User: The target is a Uma2 family endonuclease from Cyanophyceae.
Target sequence: MKIRCIANTGKDLPENYLDPAVYLTKDTEFQLTVGKEYTVYSFKVWQETVWYYICDDAYLYYPQQNPAPLFEVVDSRVSQYWQVKIAATGLLRVAFVQWFADPYFYDKLTDQEETEVAIFEQMKELMDIEAELPNLNSPHPEVIAI
Starting minibinder: MSEELRRLVARFIEALRVAFPDPRQLKTLADRRELLAHMGFLQGAYDRLLAGDDSPELERAIARRLARLKRSRKERRARQ

Reply: Nothing here is measured in a lab: the structures are computed, and each effect reflects a prediction model's judgment of the interface.

User: Take the best design so far as the template, beginning with this minibinder. Is its G40H mutant going to bind the target worse?

Reply: Yes, it is predicted to bind worse. G40, in helix 2, only grazes target Y62, Y106 and T110. Histidine packs and hydrogen bonds with target Y62 and Q64, and binder L35 and R48 gain contacts, but binder L36 loses its backbone hydrogen bond to Y62. The ring may crowd a close approach that glycine allows. The template keeps G40.

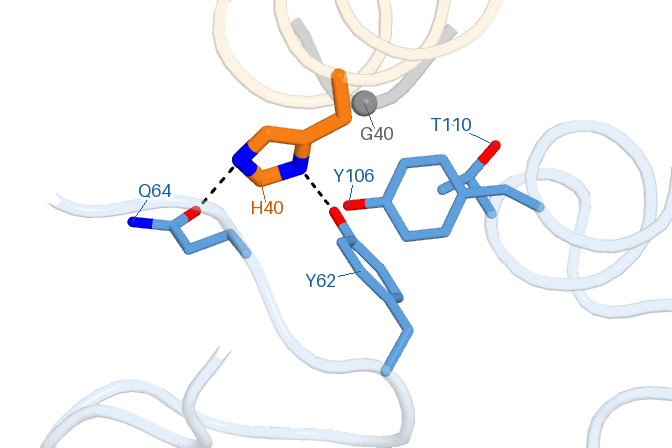
G40H beside target Y62, Q64, Y106 and T110, with the old side chain gray, the new one orange and target residues blue. These views use one predicted model apiece and draw its polar contacts as dashes; only those that persist from model to model count as bonds in the text.

User: In what direction, if any, would D53S move binding?

Reply: Downward, in the prediction. D53 sits in a loop and brushes target Y104, while serine makes no lasting contact. So small a change in contacts does not explain the drop. D53 stays.

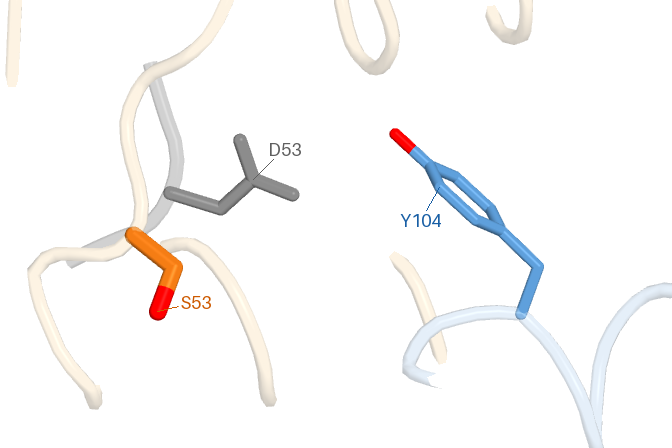
D53S with target Y104.

User: Does E57K weaken binding?

Reply: No, predicted binding looks unaffected. E57, in helix 3, lies against target Y104 and hydrogen bonds to it. Lysine keeps only the packing, which suggests that neither the bond nor the negative charge is essential. Swaps that make no difference are not carried forward, so E57 remains.

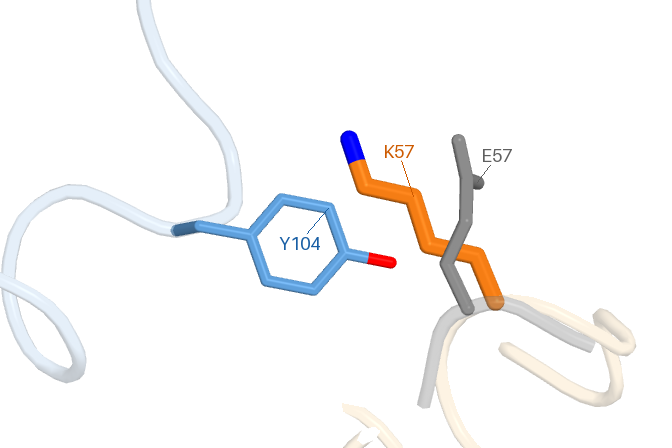
E57K with target Y104.

User: Is the L36P mutant going to bind worse?

Reply: No, about equally, according to the model. L36, in helix 2, rests on target L60 and makes a backbone hydrogen bond to target Y62. Proline keeps the bond but gives up the packing. New backbone hydrogen bonds, from binder A37 to target Y62 and binder L58 to target Y104, may compensate.

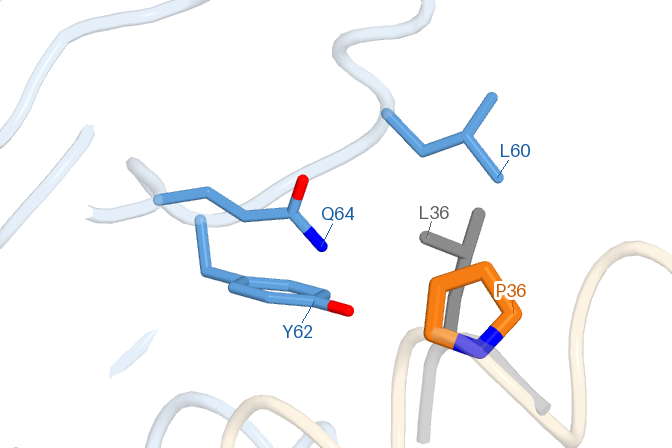
L36P with target L60, Y62 and Q64.

User: Which way, if any, would R65M move binding?

Reply: It is expected to stay put. R65, in helix 3, forms a salt bridge with target D111, whereas methionine finds no stable partner. The bridge seems dispensable, perhaps because binder R68 also pairs with D111.

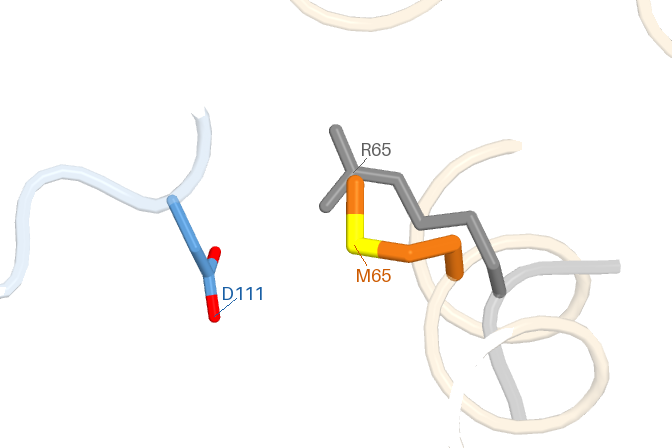
R65M with target D111.

User: Does T28S weaken binding?

Reply: No, computed binding is about the same. Neither threonine nor serine holds a contact with the target from this loop position. Binder M39 loses its packing against target Y23, at no apparent cost.

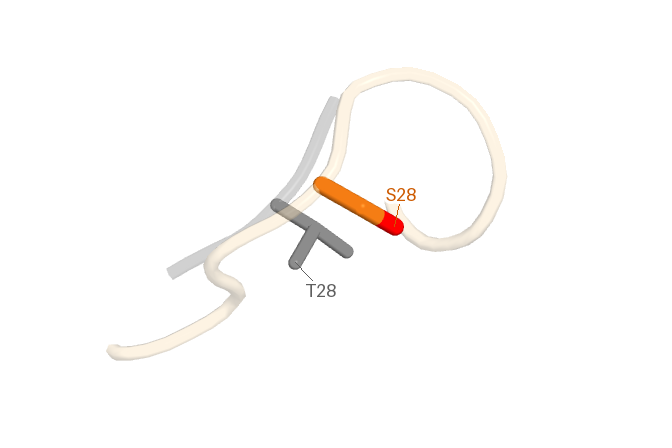
T28S, with no target residue near enough to draw.

User: Will the R24M mutant bind worse?

Reply: No, it is predicted to bind about equally. In this loop, arginine skims target D27 and methionine skims target Q31, so neither seems to contribute much. Binder R33 also comes off target L60.

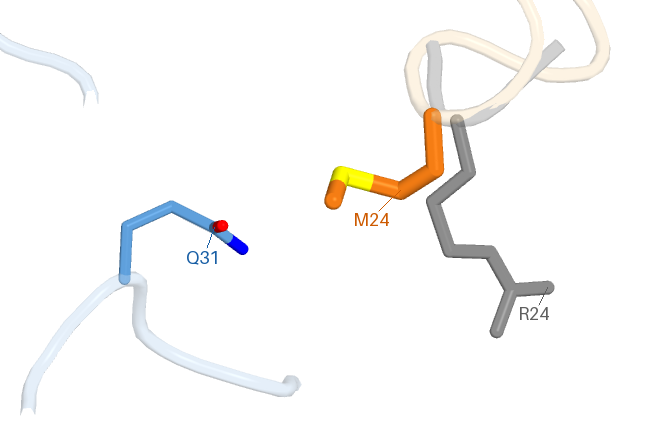
R24M with target Q31, the old binder overlaid on the new pose.

User: In what direction, if any, would A51S shift binding?

Reply: Neither way, in the model. A51, in helix 2, lightly touches target A87, T89 and L91. Serine does likewise and just reaches target R93, with no hydrogen bond to the target for its hydroxyl. Elsewhere, binder L35 gains packing on target Y23 and binder A37 a backbone hydrogen bond to target Y62, without evident benefit.

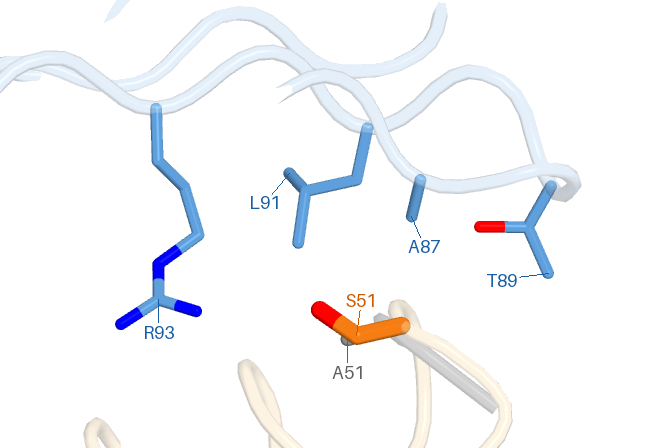
A51S with target A87, T89, L91 and R93.

User: Does H38M weaken binding?

Reply: No, predicted binding holds level. Neither side chain engages the target steadily from this helix 2 position, which probably explains the tolerance. Hydrogen bonds appear from the backbone of binder A37 to target Y62, and from binder R65 to target T110 and the D107 backbone, but bring no clear gain.

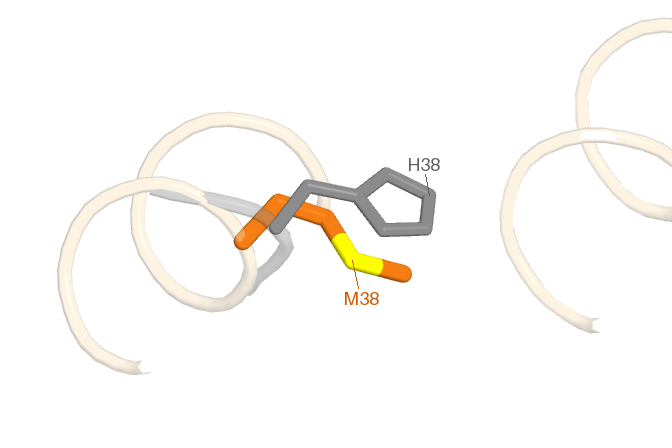
H38M, with no target residue near enough to draw.

User: Is the G44A mutant going to bind worse?

Reply: No, the prediction is about equal. G44, in helix 2, scarcely reaches target Y106 and D107, and alanine's added methyl lets it pack against both. Binder R17 gains a hydrogen bond to target Y23 and binder L29 meets target L60, but binder F20, P23 and M39 lose contacts with Y23. The gains and losses may cancel.

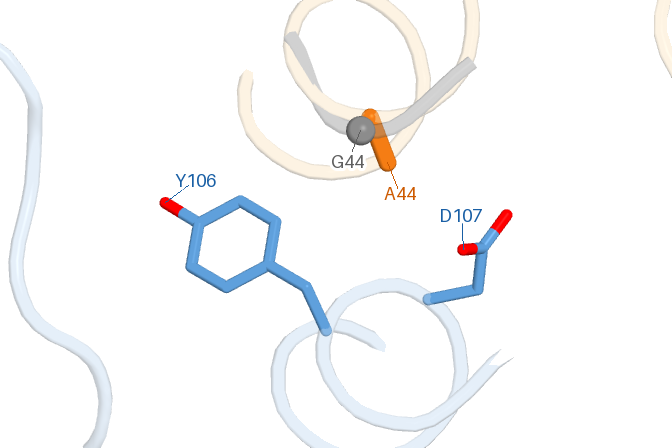
G44A with target Y106 and D107.

User: Which way, if any, would M39L move binding?

Reply: Modelled binding stays where it is. M39, in helix 2, lies against target V22 and Y23. Leucine keeps only Y23, which binder L35 now packs against too. Either hydrophobic side chain seems adequate for this patch.

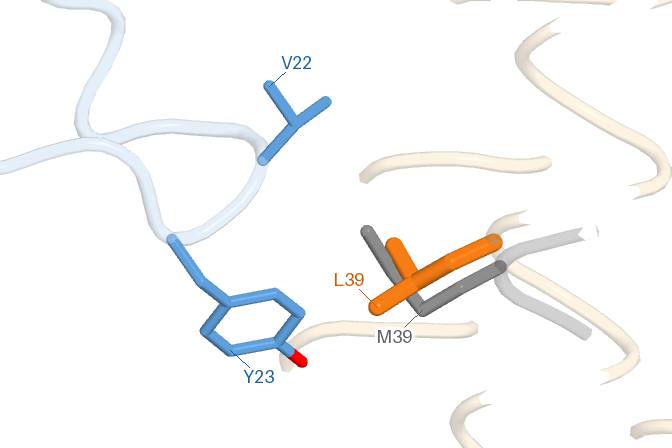
M39L with target V22 and Y23.

User: Does L35M weaken binding?

Reply: No, it looks unaffected in the prediction. L35, in helix 2, has only a glancing contact with target Y23, and the more flexible methionine has no persistent one. Binder P23 and M39 also stop packing on Y23, and the contacts do not explain why that is tolerated.

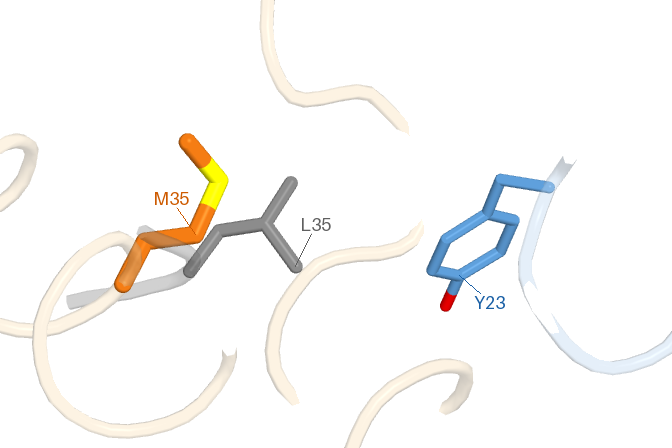
L35M with target Y23.

User: Is the D47W mutant going to bind worse?

Reply: Yes, it is predicted to bind far worse. D47, in helix 2, packs and forms a salt bridge with target K44, and hydrogen bonds to target Y53. With tryptophan, the model cannot place the binder reliably, so there are no new contacts to trust. Losing the carboxylate and forcing a bulky ring into its site are both plausible causes. The template keeps D47.

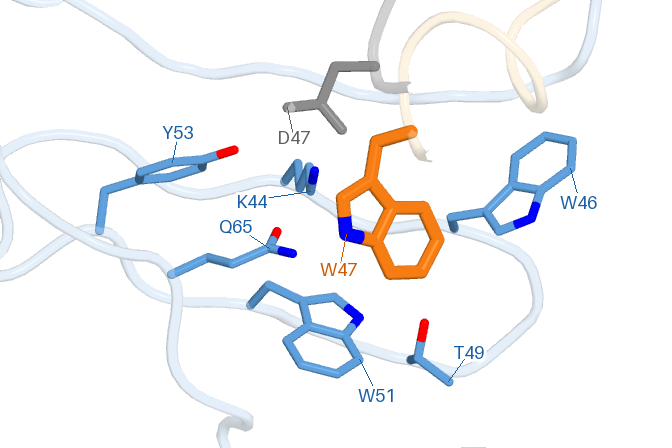
D47W with target K44, W46, T49, W51, Y53 and Q65.

User: In what direction, if any, would R68K move binding?

Reply: No shift is predicted. R68, in helix 3, makes a salt bridge with target D111, and lysine preserves it. Either positive side chain appears to serve.

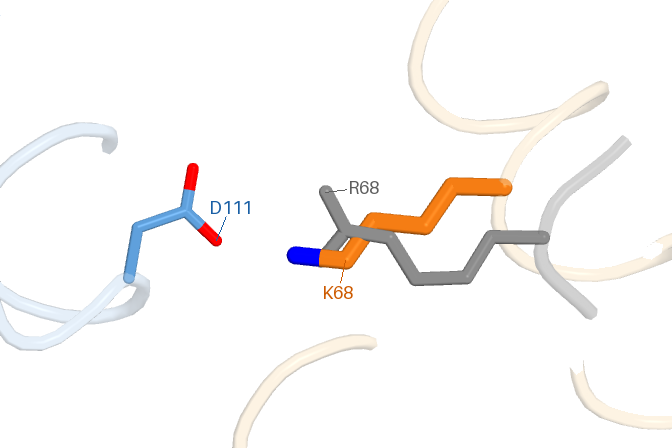
R68K with target D111.

User: Does L50E weaken binding?

Reply: No, it is predicted to strengthen it. L50, in helix 2, sits against target W46 and L91, with a backbone hydrogen bond to target T89. Glutamate keeps all of that and adds a salt bridge to target K44 and a hydrogen bond to W46. Elsewhere, binder R33 gains a hydrogen bond to target Q112, and binder D47 stops packing on K44 but retains its salt bridge.

The likely advantage is that glutamate's methylene groups still supply packing while its carboxylate reaches polar partners that leucine cannot use. The L50E mutant becomes the template.

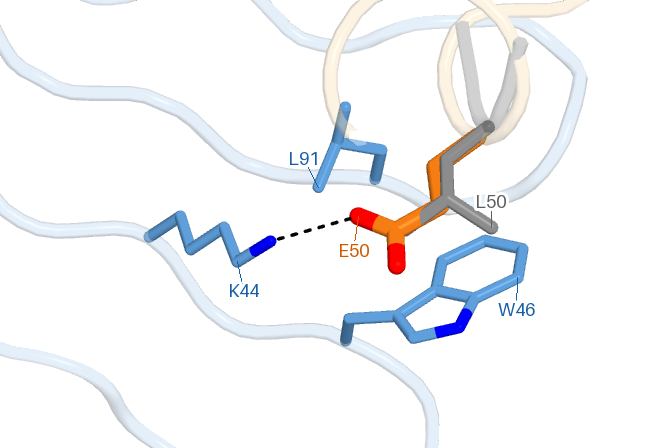
L50E with target K44, W46 and L91.

User: Is that template going to bind worse with L36R?

Reply: No, better, by the model's estimate. In this template, helix 2 residue L36 rests on target L60 and Y62. Arginine keeps the backbone hydrogen bond to Y62, packs instead against target A58 and Q64, hydrogen bonds to Q64 and forms a salt bridge with target D56. Hydrogen bonds from binder R33 to target Q112 and from the binder G40 backbone to Y62 disappear.

Since proline sheds the L60 packing without penalty in the starting design, leucine's contacts seem replaceable, and the gain probably comes from arginine's reach and polar tip. L36R joins L50E in the template.

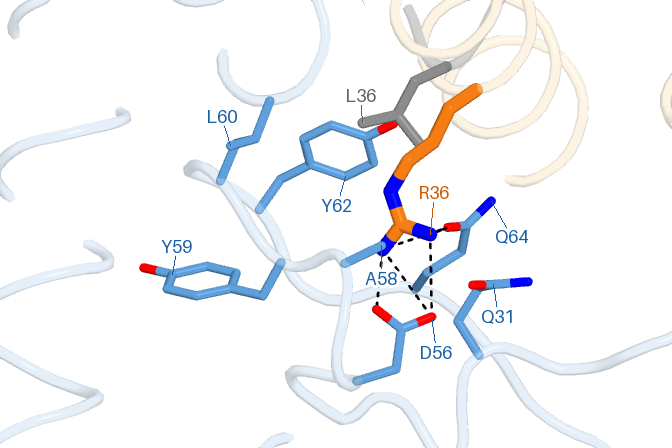
L36R with target Q31, D56, A58, Y59, L60, Y62 and Q64.

User: Does L35F weaken binding?

Reply: No, computed binding strengthens. In the current template, L35 already packs against target Y23 from helix 2, and phenylalanine keeps that partner, while binder Q43 loses a hydrogen bond to target Y106. The contacts alone do not explain the gain. A broad, rigid ring may fit against tyrosine better than leucine or methionine does, although L35M is judged on a different template. L35F is carried forward.

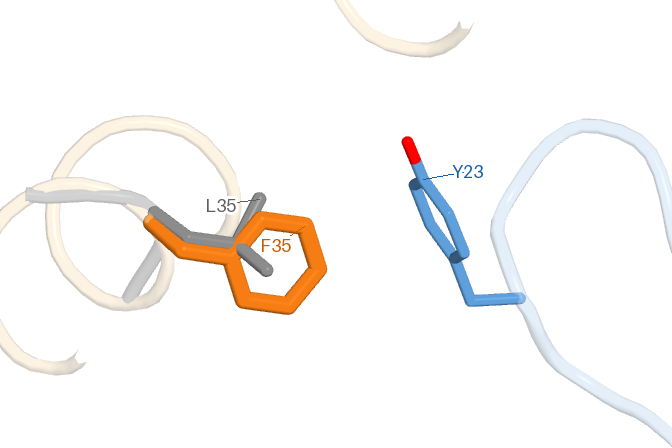
L35F with target Y23.

User: Which design is best overall?

Reply: The one combining L35F, L36R and L50E, all in helix 2. It is predicted to bind far better than the starting design, and its interface is modelled with confidence.
Final sequence: MSEELRRLVARFIEALRVAFPDPRQLKTLADRREFRAHMGFLQGAYDRLEAGDDSPELERAIARRLARLKRSRKERRARQ

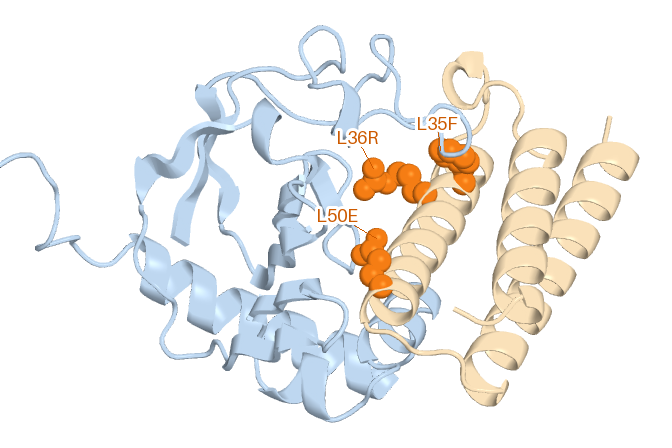
The whole final complex, with the target pale blue, the binder pale orange and the side chains that differ from the start as orange spheres.

User: What does this target want from a binder?

Reply: The predictions favor an interface carried mainly by helix 2, with side chains that pack and pair charges at once. Acidic residues at binder positions 47 and 50 suit target K44, with D47 also bonding to target Y53 and E50 lying against target W46 and L91. At position 36, a long, positive arginine reaches target D56 and Q64. Between these sites, binder Q43 hydrogen bonds to the backbone of target Q65.

The target loop of A21, V22 and Y23 favors hydrophobic cover: an aromatic ring at binder position 35 and methionine or leucine at 39, supported by binder I13, L16, P23 and L42. Target D107 and D111 pair with binder R48, R65 and R68, although R65 can give up its charge and R68 can be lysine with little predicted effect. Binder positions 24, 28, 38, 44, 51 and 57 also tolerate their swaps.

The predictions argue most strongly against trading D47 for a bulky, uncharged tryptophan, and also against histidine at the closely approaching G40 and serine at loop residue D53. Extra contacts alone do not ensure better predicted binding. The favored swaps keep the binder's main anchors and match the charge or aromatic character of the neighboring target residues.